The binder covers a helical surface on a DUF4168 domain-containing protein from Croceimicrobium, where nonpolar side chains lie among polar and charged ones. All structures and binding effects described here come from computation rather than measurement.

Target sequence: MRNFLLLLFVLPFWAQAQNSEAYSDKDLQNYLALSKAINEARREAADYAHRMQAELQISDEQMGQTMAALKERGSWEALRPDLDSNFAERFNELMTYRATLKERLKENLQKELSALGWSDDFYQHLVLTIQADPKLQERLIQVSKTEEQSE

The starting design is a 64-residue minibinder: MKEIKEKIWDSYSDEEKKEYLAMFFLYADGFEAYISLDDEDIDEGIEEIVILAVHYRILKAISA

In silico complex, binder last:
Amino acid sequence: MRNFLLLLFVLPFWAQAQNSEAYSDKDLQNYLALSKAINEARREAADYAHRMQAELQISDEQMGQTMAALKERGSWEALRPDLDSNFAERFNELMTYRATLKERLKENLQKELSALGWSDDFYQHLVLTIQADPKLQERLIQVSKTEEQSE
Amino acid sequence: MKEIKEKIWDSYSDEEKKEYLAMFFLYADGFEAYISLDDEDIDEGIEEIVILAVHYRILKAISA
Repeated sequence: MRNFLLLLFVLPFWAQAQNSEAYSDKDLQNYLALSKAINEARREAADYAHRMQAELQISDEQMGQTMAALKERGSWEALRPDLDSNFAERFNELMTYRATLKERLKENLQKELSALGWSDDFYQHLVLTIQADPKLQERLIQVSKTEEQSE
Repeated sequence: MKEIKEKIWDSYSDEEKKEYLAMFFLYADGFEAYISLDDEDIDEGIEEIVILAVHYRILKAISA
């Protein structure tokens, strides 16, 4: 009977599922390509949202003030009666448009994951392993440098 | 995985949390997390933001 079980079993659960050697260089290359695609899609969506905000005549100052008031009141229902009705209508239209952009972003990510053959479980484990494992992060940086040299 | 994502989020500075909430607002119910005081809603949005933040942090490290 071993007498050091508790100390030796302080291995975190992520060590069991997230060994840096569990992922191929191709997995890491695909992760990097996905990261760039996510960032590009985010930037485009933010630009579309800001263009719609301007079209609805909602300034950045008004946006910030309304979001702060919304947080203070805790809900749209609580805030809405205190707003000018025309402004509230335009703000609600902006939020509806932003919800559409969010759905498109989620659909795009699912499409990318499906194209890679990655289940949601595989994807999330990979991401969390990268966060937790400095050796895997170092491999990602090395893979990135190899791709840069090939270009 | 929820517990891991919450621990990662708690490890971010207040400045990082603010940056990530603003940056990934459209991806993950960040609008609902921003305006909701319900911990359950916040946790769900935070989990999605943590996943996206890992991508961003790696891209930043590569370009340094």

Each candidate carries edits to the binder and is compared with the parent, the best design up to that point.

## Candidate 1: Y12H and L52Y

With Y12H and L52Y, the predicted grip on the target is far looser than before. In the parent, loop residue Tyr12 only grazes target Gln131, and Leu52 in helix 3 only grazes target Ile38. The candidate has no reliable pose, and such light contacts do not explain the loss.

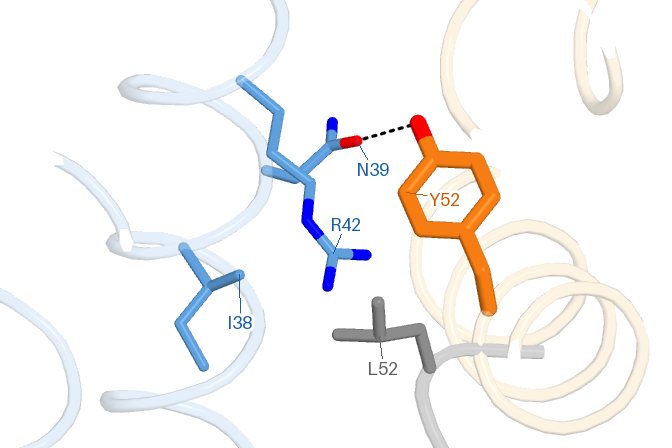
L52Y near target Ile38, Asn39 and Arg42, with the old side chain gray, the new one orange and target residues blue. Only one of the repeated predictions is pictured each time, with dashes for its possible hydrogen bonds; the discussion ignores those that don't recur across predictions.

## Candidate 2: Y27W and E48A

With Y27W and E48A, predicted binding weakens sharply. The parent's loop residue Tyr27 rests against target Leu105, while Glu48 in helix 3 forms a salt bridge with target Lys106. Tryptophan needs more room and alanine cannot pair with a charge, so either could explain why no convincing complex forms.

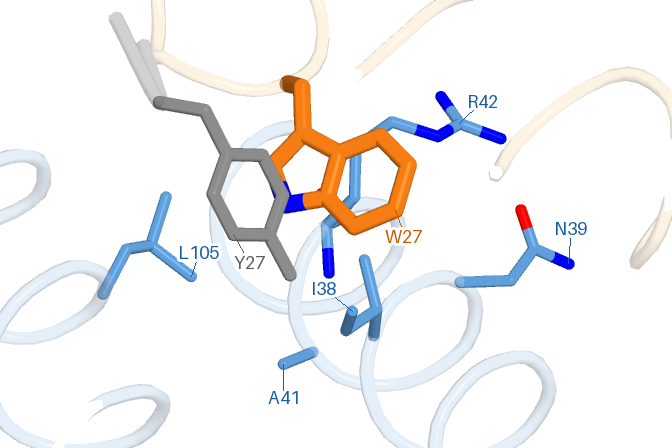
Y27W overlaid on the parent's pose, near target Ile38, Arg42 and Leu105.

## Candidate 3: L26E and I58L

The L26E and I58L candidate is expected to bind much worse, and its placement is uncertain. Binder loop residue Leu26 originally meets target Ala45 and Arg98, and Ile58 in helix 3 meets target Tyr31, Ile130 and Leu140. Glutamate puts a charge into a nonpolar contact, plausibly the harsher change, although leucine's different branching may also matter.

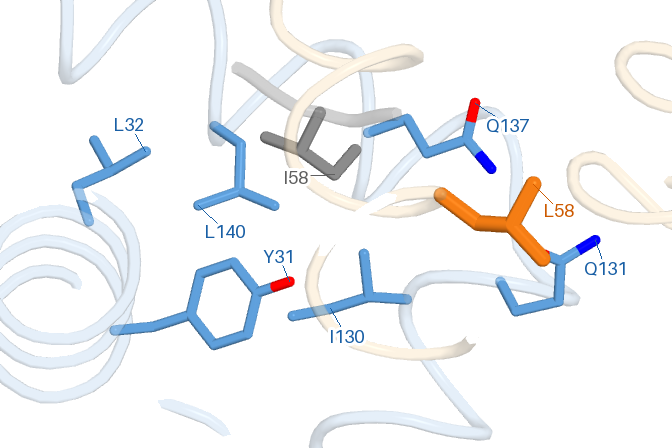
I58L overlaid on the parent's pose, near target Tyr31, Ile130 and Leu140.

## Candidate 4: Y27W and R57M

Y27W with R57M leaves the parent with a large predicted advantage. Arg57 in helix 3 only brushes target Gln131, whereas Tyr27 lies against target Leu105. Both candidates carrying Trp27 lack a dependable pose, which casts suspicion on the larger ring without isolating its effect.

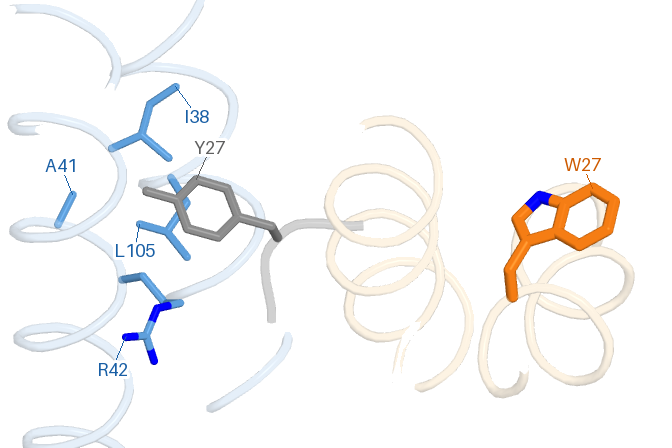
Y27W overlaid on the parent's pose, near target Ala41, Arg42 and Leu105.

## Candidate 5: H55L and L59W

With H55L and L59W, the modelled grip is much looser, and no clear pose emerges. In the parent's helix 3, His55 hydrogen-bonds to target Tyr31, Ser35 and Tyr123 and nestles against target Leu34 and Ile38. Leucine cannot make those side-chain bonds. Tryptophan may also crowd target Ser35, Lys36 and Asn39, where Leu59 sits.

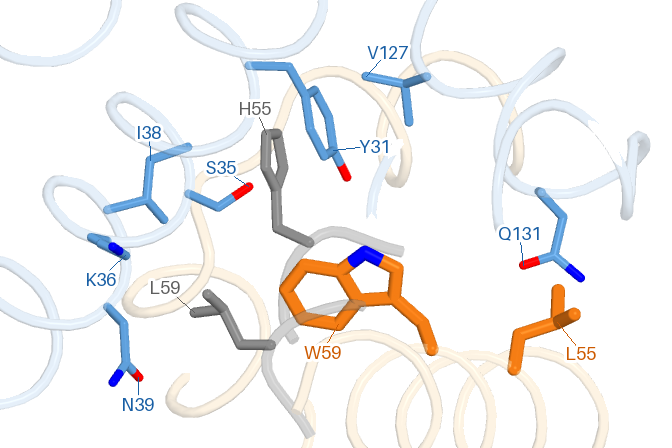
H55L and L59W overlaid on the parent's pose, near target Tyr31, Ser35, Lys36 and Asn39.

## Candidate 6: K5G and L26V

With K5G and L26V, computed binding falls steeply. The parent's Lys5, in helix 1, hydrogen-bonds to target Gln124 and leans on target Leu128. Glycine removes that side chain and tends to destabilize helices, while valine may not reach target Ala45 and Arg98 as Leu26 does. Either could account for the unresolved pose.

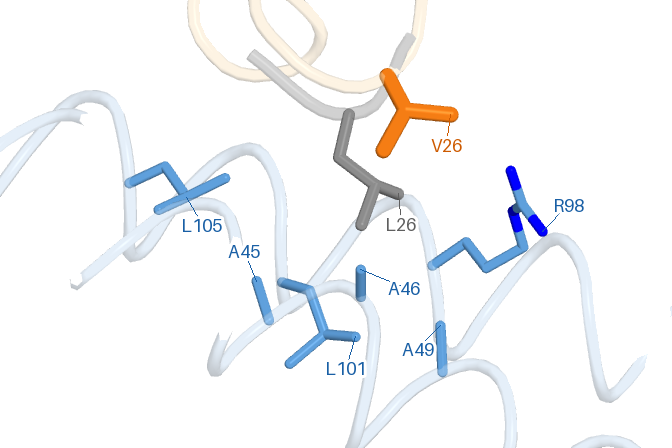
L26V overlaid on the parent's pose, near target Ala45, Arg98 and Leu105.

## Candidate 7: E48D and I51H

The E48D and I51H candidate is predicted to bind far worse, with no settled position on the target. Aspartate retains the charge of Glu48 but has less reach toward target Lys106. Ile51, in helix 3, covers target Tyr123, Val127 and Leu128, a hydrophobic patch that probably suits a polar histidine less well.

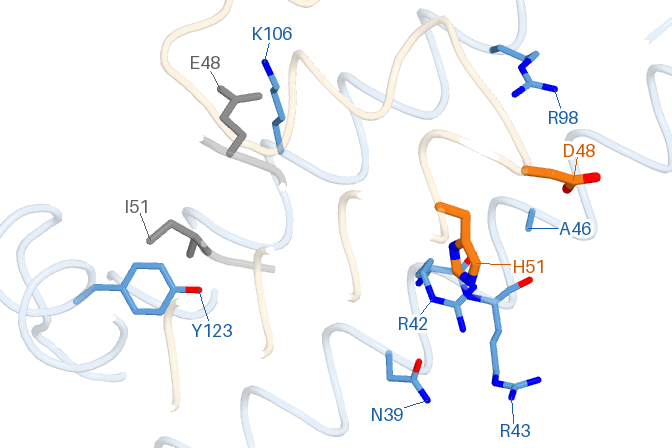
I51H and E48D overlaid on the parent's pose, with target Arg42, Lys106 and Tyr123.

## Candidate 8: I4S and H55R

Set against I4S and H55R, the parent is strongly favored in the prediction. Serine gives up the nonpolar bulk that Ile4 in helix 1 presents to target Leu128. Arginine can donate hydrogen bonds, but may be too long for the site His55 occupies among target Tyr31, Ser35 and Tyr123. The candidate cannot be placed reliably.

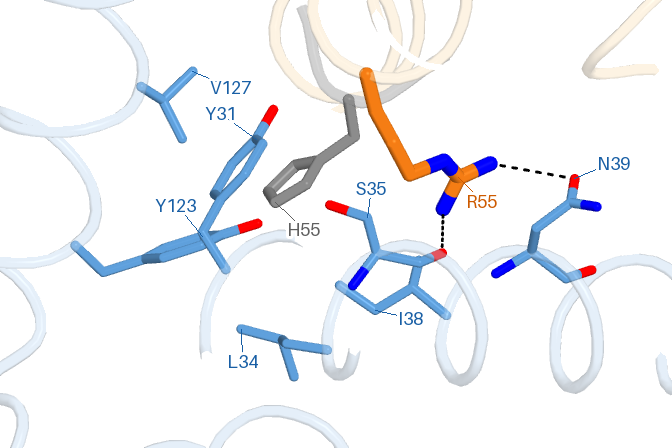
H55R near target Tyr31, Ser35 and Tyr123.

## Candidate 9: I8V and L52F

With I8V and L52F, the predicted grip is far tighter than before. Val8, in helix 1, keeps isoleucine's contact with target Gln131. Where Leu52 only grazes target Ile38, Phe52 lies against both Ile38 and Arg42, presumably because its ring offers a broader surface.

Elsewhere, binder Tyr12 gains a hydrogen bond to target Gln131, binder Met23 reaches target Arg43, and binder Phe24 gains a backbone hydrogen bond with target Arg42. Binder Tyr27 leaves target Leu105, and binder His55 loses its bond to target Tyr31. The benefit may therefore be spread across the interface, and neither edit can be credited alone. Both pass into the new parent.

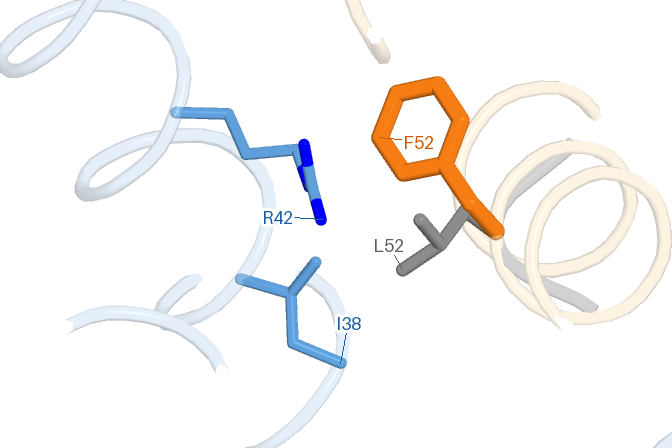
L52F beside target Ile38 and Arg42.

## Candidate 10: V54I and H55E

With V54I and H55E, modelled binding weakens greatly and the pose becomes indeterminate. Isoleucine adds bulk where Val54 in helix 3 meets target Val127 and Gln131. Glutamate replaces the ring of His55, still bonded to target Ser35 and Tyr123, with a charge beside target Leu34 and Ile38. The setbacks with leucine, arginine and glutamate suggest that this site needs histidine's shape and polarity together, though each came with another edit.

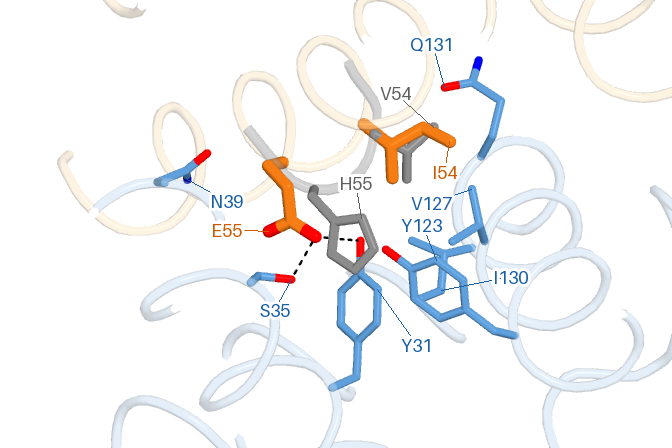
H55E and V54I near target Ser35, Tyr123, Val127 and Gln131.

## Candidate 11: D29T and A33G

The D29T and A33G candidate is expected to bind worse. In this parent, loop residue Asp29 forms a salt bridge with target Arg43, whereas neutral Thr29 merely brushes target Ala46. Binder position 33 has no persistent target contact in either form, though glycine may loosen the loop.

The binder shifts, parting Met23 from target Arg43 and Phe24 from target Arg42. New contacts from binder Ile4, Val54 and His55 to target Leu128, Ile130 and Asn39, respectively, apparently do not compensate.

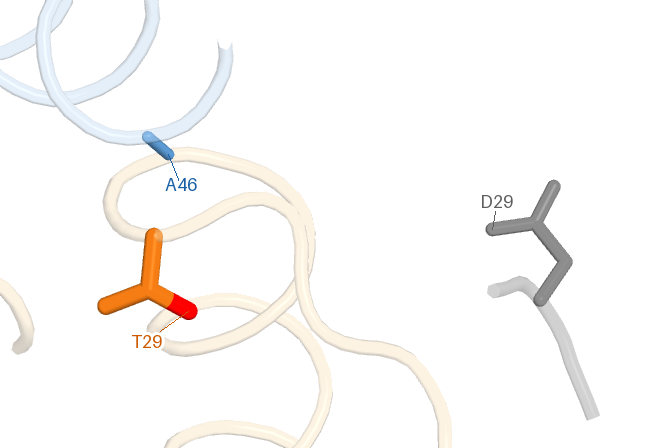
D29T near target Ala46, with the parent overlaid on the candidate's pose.

## Candidate 12: F52L and Y56L

F52L with Y56L gives the candidate the predicted advantage over the parent. The restored Leu52 keeps phenylalanine's contact with target Arg42 but not with Ile38, so the ring is evidently dispensable here. One turn along helix 3, Leu56 settles against target Asn39, which Tyr56 only skims, perhaps because the smaller side chain fits more closely.

Binder Met23 gains contact with target Asn39 and a backbone hydrogen bond with target Arg42, and binder Val54 reaches target Ile130. Binder Met1 loses target His125, and binder Phe24 no longer nestles against target Arg42. Both edits are carried forward, their separate contributions unknown.

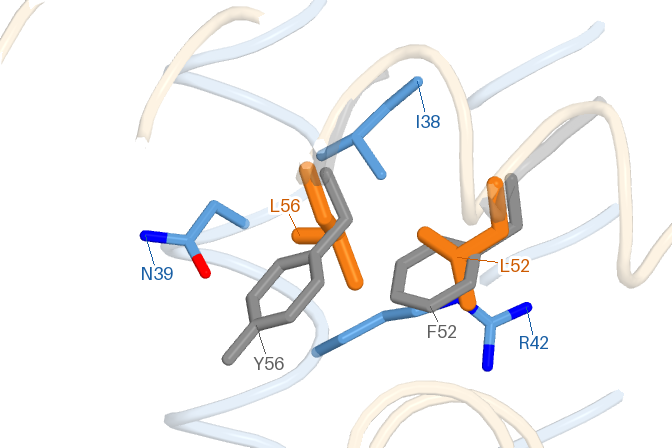
F52L and Y56L beside target Ile38, Asn39 and Arg42.

## Candidate 13: M1L and M23Q

With M1L and M23Q, the computed grip is looser than before. At the binder's N-terminus, Leu1 does not sustain methionine's contact with target Leu128, and nearby Lys5 lets go of target Gln124 and Leu128. In helix 2, Gln23 keeps the backbone bond with target Arg42 but loses methionine's contacts with target Asn39 and Arg43. Methionine's flexible, nonpolar chain may suit both sites better.

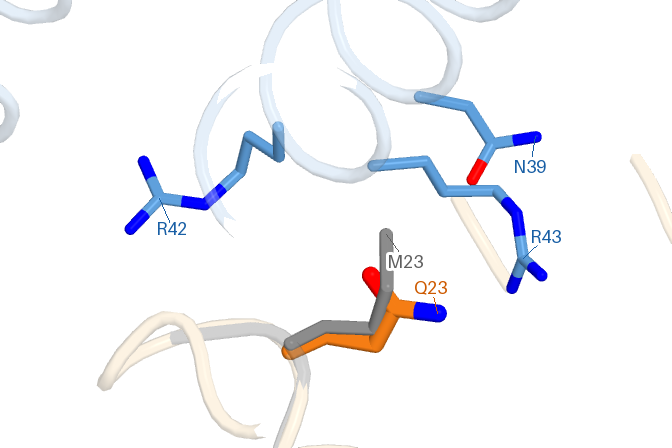
M23Q beside target Asn39, Arg42 and Arg43.

## Candidate 14: Y12F and Y27H

With Y12F and Y27H, predicted binding drops markedly, leaving no trustworthy pose. Phenylalanine lacks the hydroxyl with which Tyr12 can bond to target Gln131. Histidine offers a smaller, more polar ring than Tyr27, which now rests against target Arg98. Together with the earlier replacements, this tentatively favors tyrosine at both loop positions.

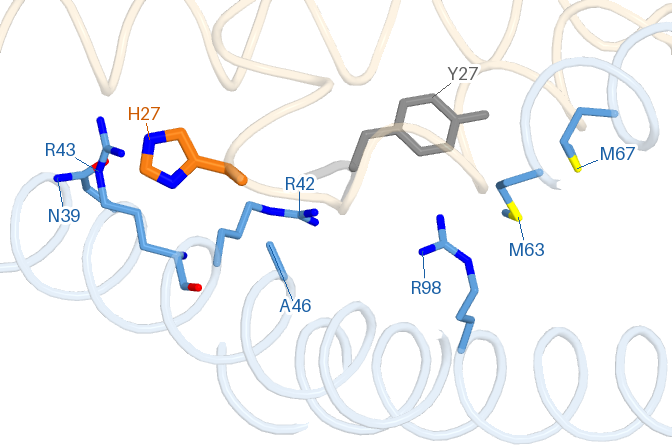
Y27H overlaid on the parent's pose, with target Arg42, Met67 and Arg98.

## Candidate 15: M1I and I51W

The M1I and I51W candidate is modelled as binding far worse, without a well-defined complex. Isoleucine shortens the side chain with which Met1 reaches target Leu128. Tryptophan greatly enlarges Ile51, now set against target Tyr123, Gln124 and Val127. Like histidine earlier, it may fit poorly where a compact aliphatic group sits.

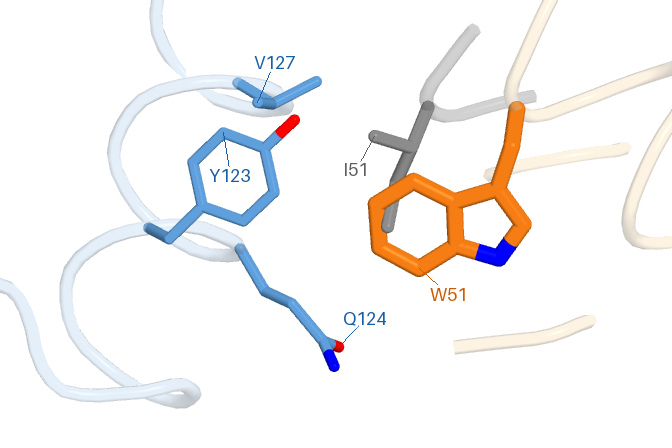
I51W overlaid on the parent's pose, near target Tyr123, Gln124 and Val127.

## Candidate 16: V8S and Y34N

V8S with Y34N leaves the parent well ahead in predicted binding. The parent's Val8 touches target Gln131, and its loop residue Tyr34 lies over target Gly64. Both replacements are smaller and more polar, so lost nonpolar surface could explain why the candidate finds no definite pose.

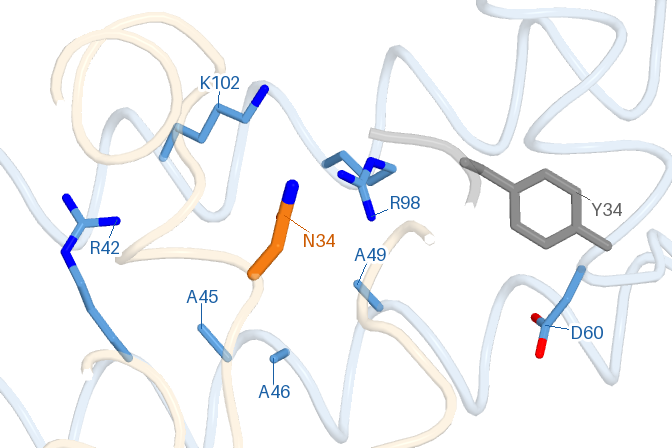
Y34N overlaid on the parent's pose, with target Ala49, Asp60 and Arg98.

## Candidate 17: F25G and L26E

With F25G and L26E, the expected grip is far looser, and the binder's position is unresolved. In the parent, Phe25 at the end of helix 2 and Leu26 both make backbone hydrogen bonds with target Arg98. Leu26 also sits among target Arg42, Ala45, Ala46, Lys102 and Leu105. Glycine may make this backbone too mobile, and despite the basic neighbors, glutamate probably cannot replace leucine's nonpolar fit.

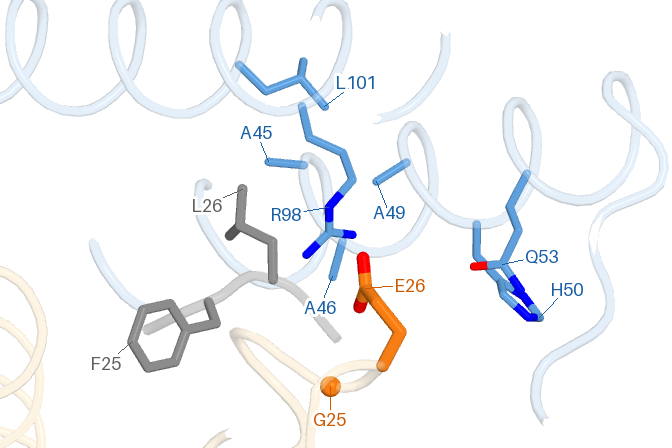
L26E and F25G overlaid on the parent's pose, near target Ala45, Ala46 and Arg98.

## The resulting design

The best design is candidate 12: MKEIKEKVWDSYSDEEKKEYLAMFFLYADGFEAYISLDDEDIDEGIEEIVILAVHLRILKAISA

It differs from the start only by I8V and Y56L, since position 52 returns to leucine. Its interface is modelled with confidence, and its predicted binding is far better than the starting design's.

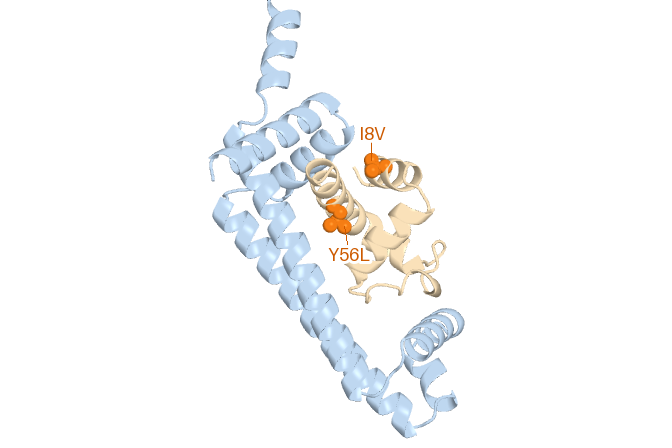
The whole complex, with the target pale blue, the binder pale orange and side chains that differ from the start as orange spheres.

## What the target favors

The predictions favor an interface centered on the binder's helix 3. His55 supplies a compact polar ring that hydrogen-bonds to target Tyr31, Ser35 and Tyr123. Aliphatic side chains surround it: Ile51 and Val54 at target Val127, Ile58 at target Ile130 and Leu140, and Leu56 and Leu59 at target Asn39. Binder position 52 accepts leucine or phenylalanine against target Arg42.

A second anchor spans binder residues 23 to 27, with backbone bonds to target Arg42 and Arg98, methionine at 23, leucine at 26 and tyrosine at 27. At the edges, the models favor binder Met1 and Lys5 near target Leu128, and binder Val8 and Tyr12 at target Gln131.

The predictions argue against replacing binder His55, shortening or charging Leu26, putting rings at position 51, and introducing glycine or small polar residues at existing contacts. Because every candidate pairs two edits, these preferences remain inferences, best supported where several replacements point the same way.